The nanobody covered a largely helical face of a bacterial BolA family transcriptional regulator, along with the loops beside it. The surface mixed aromatic and aliphatic side chains with glutamines, and had charged residues around its rim.

Target sequence: MDSQALYAILAEALPEAELKINGGEGKYSVSVVGSVFEGLTSVKRQQFIYQFINEHINSGEIHAVTMQLQTPSEKLVSEPT

Starting nanobody: QVQLQESGGGLVQAGGSLRLSCAASGTDVSENVDGWYRQAPGKEREFVAAINSAGGTAYADSVKGRFTISRDNAKNTVYLQMNSLKPEDTAVYYCAVLEFDDSTPKYYQYWGQGTQVTVSS

Numbering runs sequentially along each chain, not by an antibody scheme. All the structures and binding effects described here were computed, and none was measured.

In the starting model, the binder's CDR3 lay along the target helix bearing V43, Q47, Y50 and Q51. CDR1 and CDR2 gathered around target F48, with CDR2 also reaching the loop at G39 and L40. The framework took part too: binder F47 rested on target A13 and F52, and binder R45 and K64 formed salt bridges with target E55 and E16, respectively.

## Round 1: Y107L

In silico, the affinity of the Y107L variant declined relative to the starting design. The CDR3 tyrosine had lain against target Q47 and Y50, and with leucine there the complex could not be placed reliably. A flat ring probably covers those side chains better than a short, branched chain does. The edit was dropped.

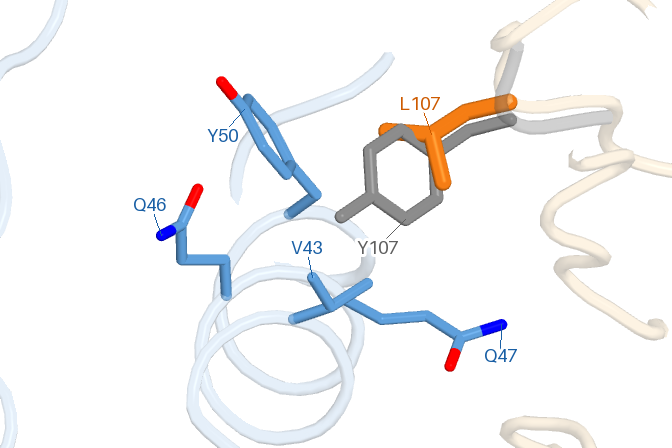
Y107L beside target V43, Q46, Q47 and Y50, with the old side chain in gray, the new one in orange and target residues in blue. These views use one predicted model apiece and draw its polar contacts as dashes; a bond that most other predictions lack is treated as absent in the text.

## Round 2: A54G and Y107M

A54G with Y107M was predicted to be detrimental to binding. Glycine removed the CDR2 methyl group that had touched target G39 and L40, while methionine replaced the ring on target Q47 and Y50. No dependable model emerged. Either loss could have mattered, and neither edit was kept.

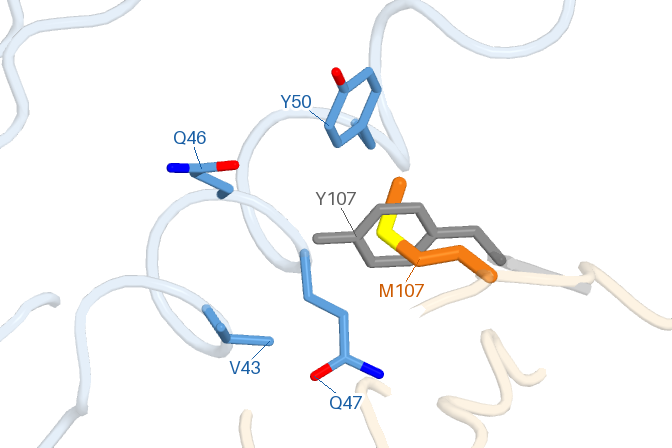
Y107M, laid onto the earlier design's pose, near target V43, Q46, Q47 and Y50.

## Round 3: V33N and Q109I

The computed verdict on V33N with Q109I was a large loss, and the pair was discarded. In CDR1, V33 had nestled against target Q47, F48 and Q51, whereas Q109 in CDR3 only grazed target Q51 and N54. The variant's position was uncertain. Burying a polar amide against F48 seems the likelier cost, though it was not tested separately.

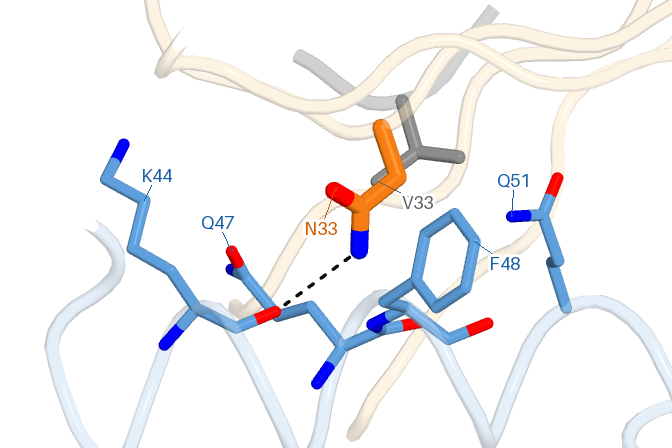
V33N among target K44, Q47, F48 and Q51.

## Round 4: F100Y

With F100Y in place, the binder was expected to hold the target about as before. Either ring at this CDR3 position rested on target V43, and the added hydroxyl found no partner on the target. The starting design stayed the best so far.

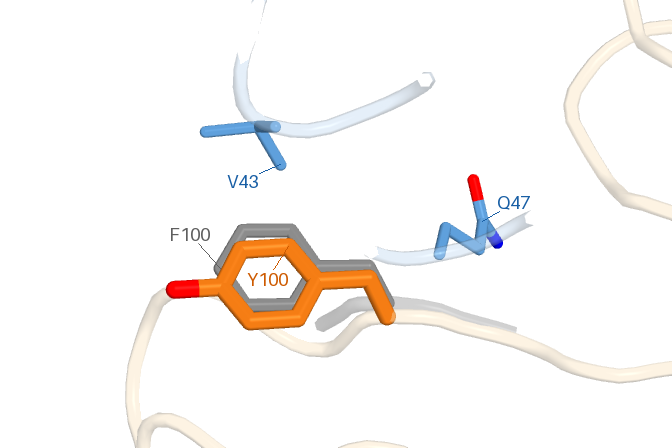
F100Y next to target V43 and Q47.

## Round 5: E99S

The binder bearing E99S was predicted to engage the target about as tightly as the best design so far. Glutamate and serine both merely brushed target Q47, so the charge at this CDR3 position apparently contributed little. The edit was not retained.

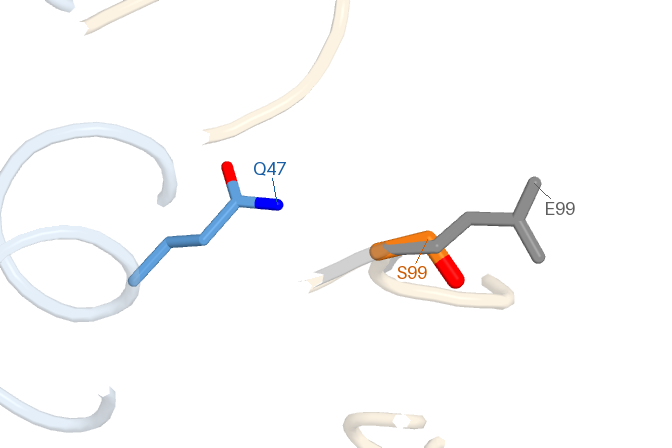
E99S near target Q47.

## Round 6: V29I, V33A and A58L

Modelled affinity fell with V29I, V33A and A58L together. V29 in CDR1 had made no lasting contact, but V33 and CDR2's A58 had both touched target F48. One neighbor of that ring thus shrank as another grew, which may have spoiled the fit. Without a trustworthy model the cause stayed open, and all three were set aside.

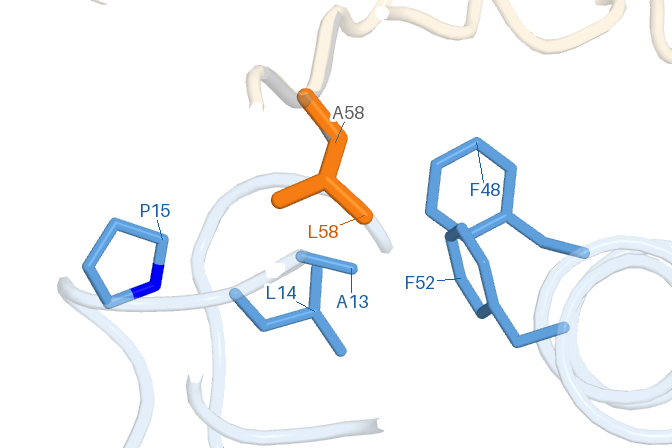
A58L, laid onto the earlier design's pose, near target A13, L14, P15, F48 and F52.

## Round 7: E31D

For predicted binding, E31D was neutral. This CDR1 residue hydrogen-bonded to target K44 through its own backbone, and the bond survived, which may be why a shorter acid made so little difference. E31 stayed.

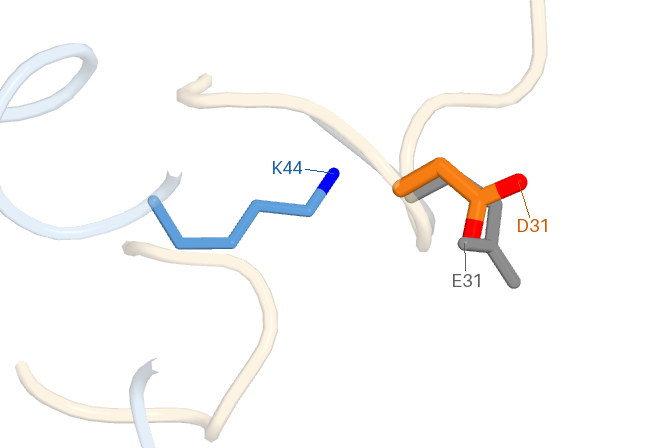
E31D beside target K44.

## Round 8: L98Y

L98Y came out of the calculation as neither a gain nor a loss. The CDR3 leucine had made a backbone hydrogen bond to target Q47 and packed against Q47, Y50 and Q51. Tyrosine preserved all of that and reached target N54, touching it and forming a hydrogen bond. The site evidently had room, but an exposed hydrogen bond may gain little over one to water. The edit was not adopted.

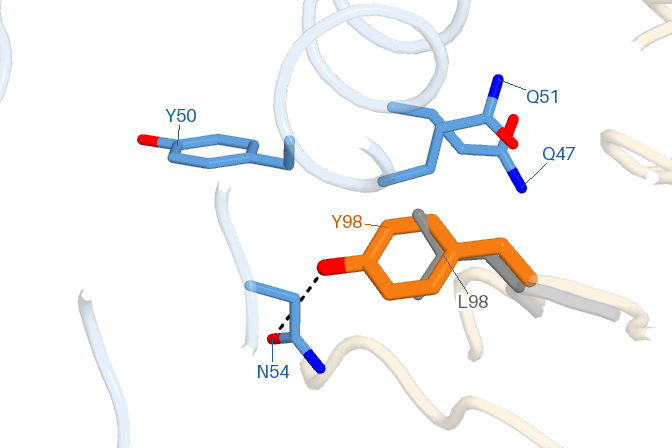
L98Y against target Q47, Y50, Q51 and N54.

## Round 9: E31D, A50D and E99S

Once E31D, A50D and E99S were combined, the binder was predicted to bind much more loosely, and no convincing complex was found. E31D and E99S had each been harmless alone, so suspicion fell on A50D. That CDR2 alanine had sat against target F48, where a carboxylate would probably lose its water with nothing to compensate. The set was rejected.

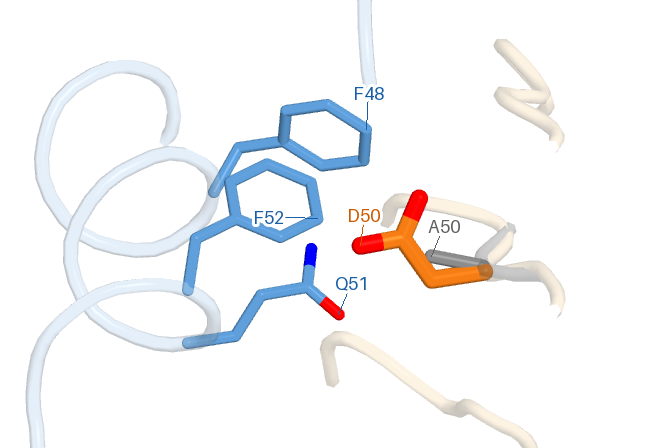
A50D, laid onto the earlier design's pose, facing target F48, Q51 and F52.

## Round 10: A50T and N52D

The binder carrying A50T and N52D was computed to engage the target far less tightly than the best design so far. Both CDR2 residues had touched target F48, and N52 also contacted target L40 and hydrogen-bonded to the backbone of V36. The variant could not be positioned with confidence. Threonine may have crowded the ring, and aspartate lacks asparagine's side-chain hydrogen-bond donor. Neither went forward.

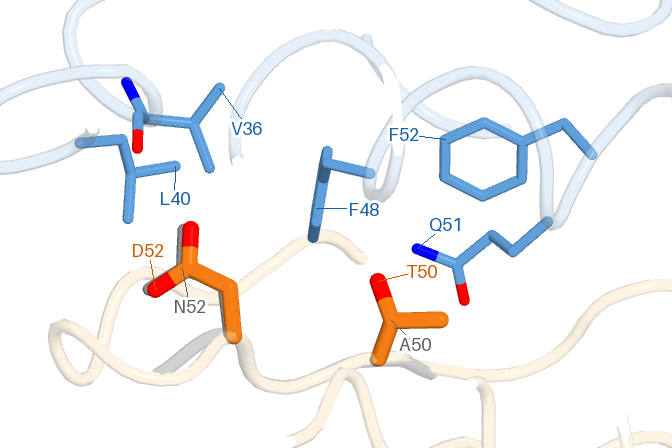
N52D and A50T, laid onto the earlier design's pose, around target V36, L40, F48, Q51 and F52.

## Round 11: Y59H

In silico, Y59H improved affinity, and this variant became the best design so far. Like tyrosine, the histidine in CDR2 only skimmed target E12, A13 and P15, so its own contacts did not explain the gain. Nearby, binder D61 now packed against target P15, suggesting that the smaller ring let this stretch settle closer.

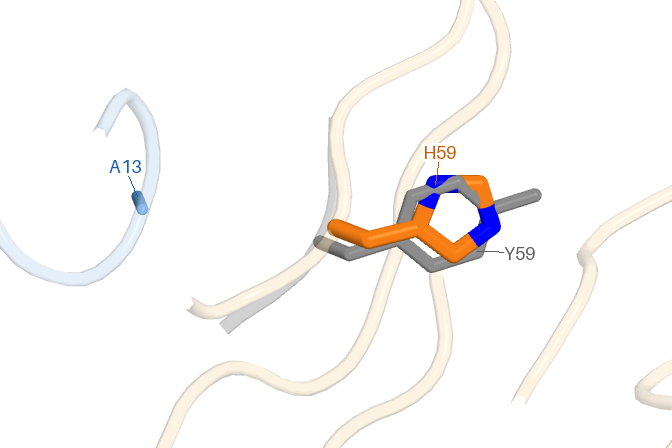
Y59H near target A13.

## Round 12: E31Y, G35A and L98F

E31Y, G35A and L98F together were strongly detrimental to modelled binding and were dropped. E31 had bonded to target K44, L98 had lain on target Q47, Y50 and Q51, and G35 in CDR1 had no stable contact. No reliable complex remained to inspect. Since position 98 had already accepted a ring, the CDR1 edits look more suspect, but none was isolated.

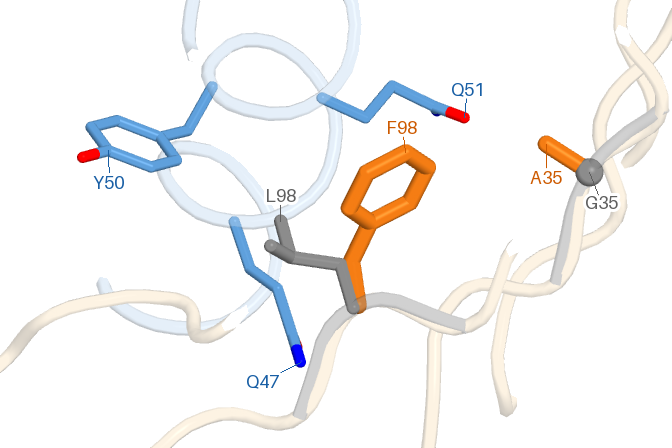
L98F and G35A, laid onto the earlier design's pose, near target Q47, Y50 and Q51.

## Round 13: L98M and Y107F

The computed verdict on L98M with Y107F was a gain, and both were carried forward. Methionine kept leucine's contacts, including the backbone bond to target Q47, and extended to target N54. Phenylalanine stayed on target Q47 and Y50 and added V43 and Q46. Broader coverage of the helix plausibly helped, although the credit cannot be divided between the edits.

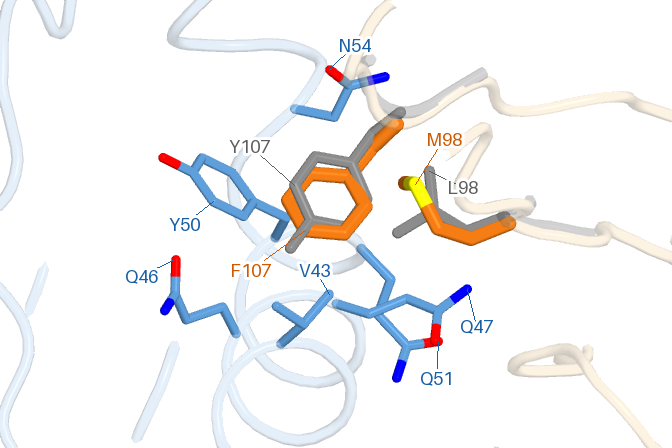
L98M and Y107F along target V43, Q46, Q47, Y50, Q51 and N54.

## Round 14: A54L, F100L and F107M

With A54L, F100L and F107M, the binder was expected to hold the target far more loosely. The edits put bulk against the target's G39 and L40 and removed both CDR3 rings that had met target V43. The binding geometry became uncertain. The result fitted a need for a ring at 107, though any of the three could have contributed. None was kept.

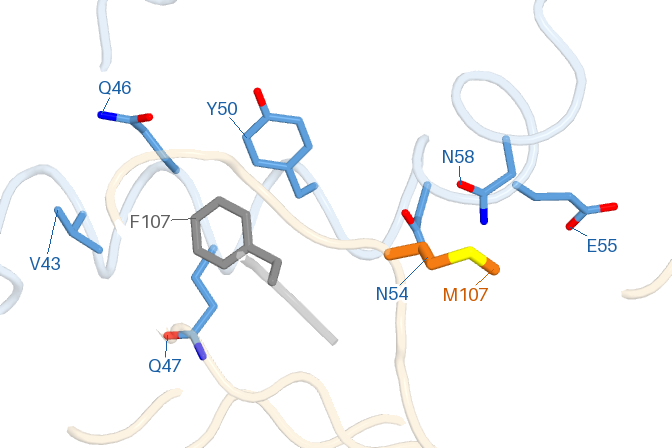
F107M, laid onto the earlier design's pose, near target V43, Q46, Q47 and Y50.

## Round 15: V33A, A58L and Q109R

The binder bearing V33A, A58L and Q109R was predicted to bind less tightly than the best design so far, which stood. A33 still touched target Q47 and F48, and L58 added target L14 and V36 to its contact with F48. R109 traded a hydrogen bond to target N54 for one to the backbone of Q51, packed on Q51 and formed a salt bridge with target E55. These richer contacts did not explain the loss, but V33A and A58L had also shared the setback in round 6.

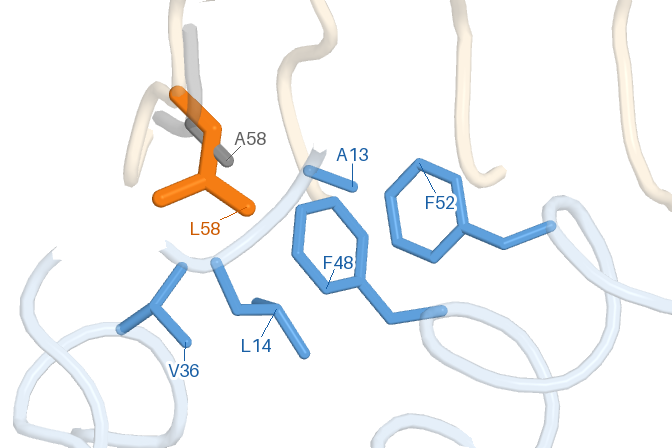
A58L among target A13, L14, V36, F48 and F52.

## Round 16: S53A and E99Y

Computed affinity declined with S53A and E99Y, and both were discarded. In CDR2, serine had only grazed target L40 and K44, whereas alanine packed against K44. Tyrosine at 99 stayed at the fringe of target Q47, as glutamate had. Nothing in these contacts accounted for the decline.

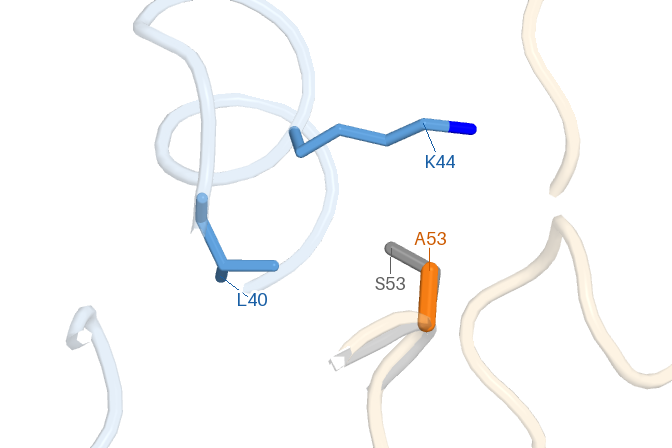
S53A beside target L40 and K44.

## Round 17: A50T and F100L

A50T with F100L was predicted to be very harmful to binding, and neither was retained. A50 had touched target F48 and F100 had covered target V43, but the variant gave no credible arrangement. Each edit had appeared in an earlier large loss, so crowding at 50 and a missing ring at 100 both remained plausible causes.

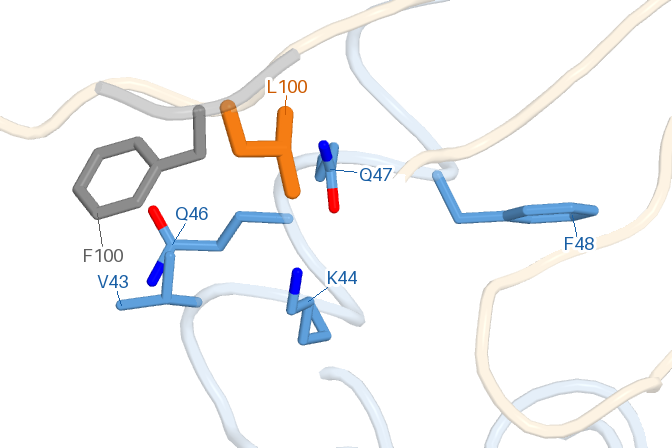
F100L, laid onto the earlier design's pose, near target V43, K44, Q46, Q47 and F48.

## Round 18: N32Q and F100Y

For N32Q with F100Y the calculation returned a gain, giving a new best design so far. Asparagine in CDR1 had scarcely reached target Q47, while glutamine, one methylene longer, hydrogen-bonded to it. Y100 rested on target V43 just as phenylalanine had. Because F100Y alone had been neutral in an earlier background, the new bond was the likelier source of the gain.

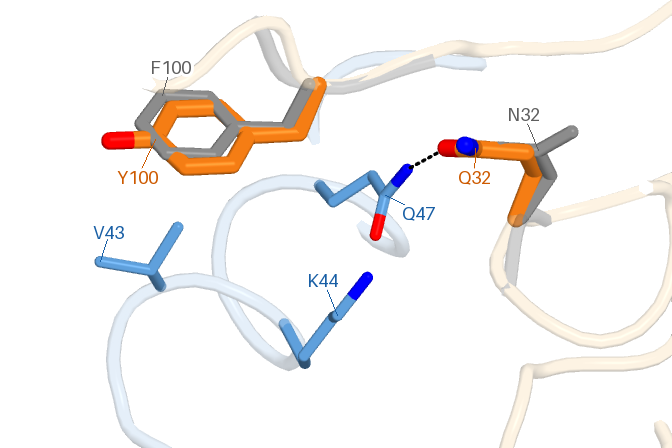
F100Y and N32Q beside target V43, K44 and Q47.

## Round 19: D34M, N52H and Y100F

Once D34M, N52H and Y100F were introduced, the binder was predicted to bind more tightly, and all three were kept. Histidine preserved the hydrogen bond to target V36's backbone and the packing on target L40 and F48, which its ring may suit better. Position 34 in CDR1 made no consistent target contact before or after, and F100 remained on target V43. Elsewhere, binder D61 gained a backbone hydrogen bond to target E12. No single edit could be credited.

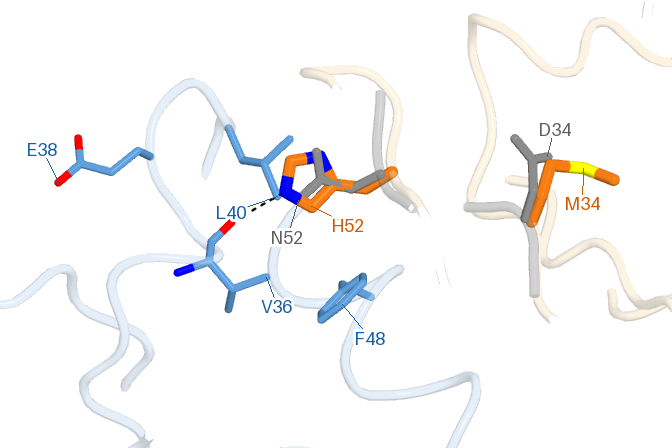
N52H and D34M, with target V36, E38, L40 and F48.

## The resulting design

The round 19 design was the best overall, with a confidently modelled interface and predicted binding far better than at the start. It carried N32Q, D34M, N52H, Y59H, L98M and Y107F, and position 100 had returned to phenylalanine.

Final nanobody: QVQLQESGGGLVQAGGSLRLSCAASGTDVSEQVMGWYRQAPGKEREFVAAIHSAGGTAHADSVKGRFTISRDNAKNTVYLQMNSLKPEDTAVYYCAVMEFDDSTPKFYQYWGQGTQVTVSS

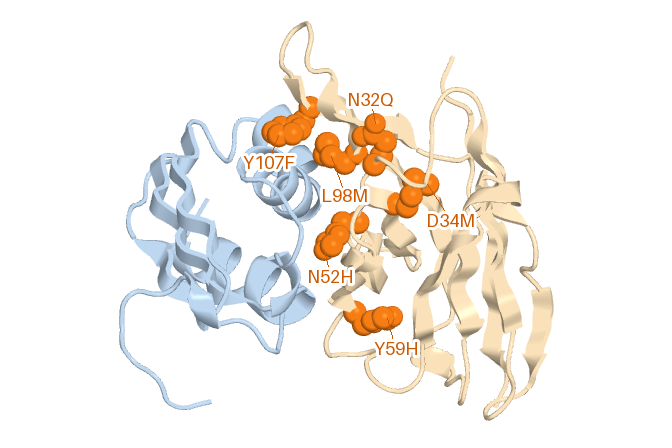
The whole final complex, with the target in pale blue, the binder in pale orange and side chains that differ from the start as orange spheres.

## What this target wants

Along the target helix from V43 to N54, the predictions favored aromatic rings at binder positions 100 and 107, methionine at 98, and a glutamine at 32 long enough to bond with target Q47. Around target F48 they favored compact nonpolar residues, namely binder V33, A50 and A58. Binder position 52 did best with histidine, which can both pack there and hydrogen-bond to the target's V36 backbone, and alanine at 54 suited the adjoining loop.

At the rim, histidine was preferred to tyrosine at binder position 59, with the following framework stretch lying against target E12 and P15. The framework's F47, Y37, R45 and K64 kept their contacts, although their importance was never tested.

The predictions argued against aliphatic replacements for the two CDR3 rings, and against polar or bulkier residues at binder positions 33, 50 and 58, or an acid at 52. Most of those warnings rest on combined edits, so they are provisional. An extra hydrogen bond or salt bridge was not in itself enough to improve predicted binding.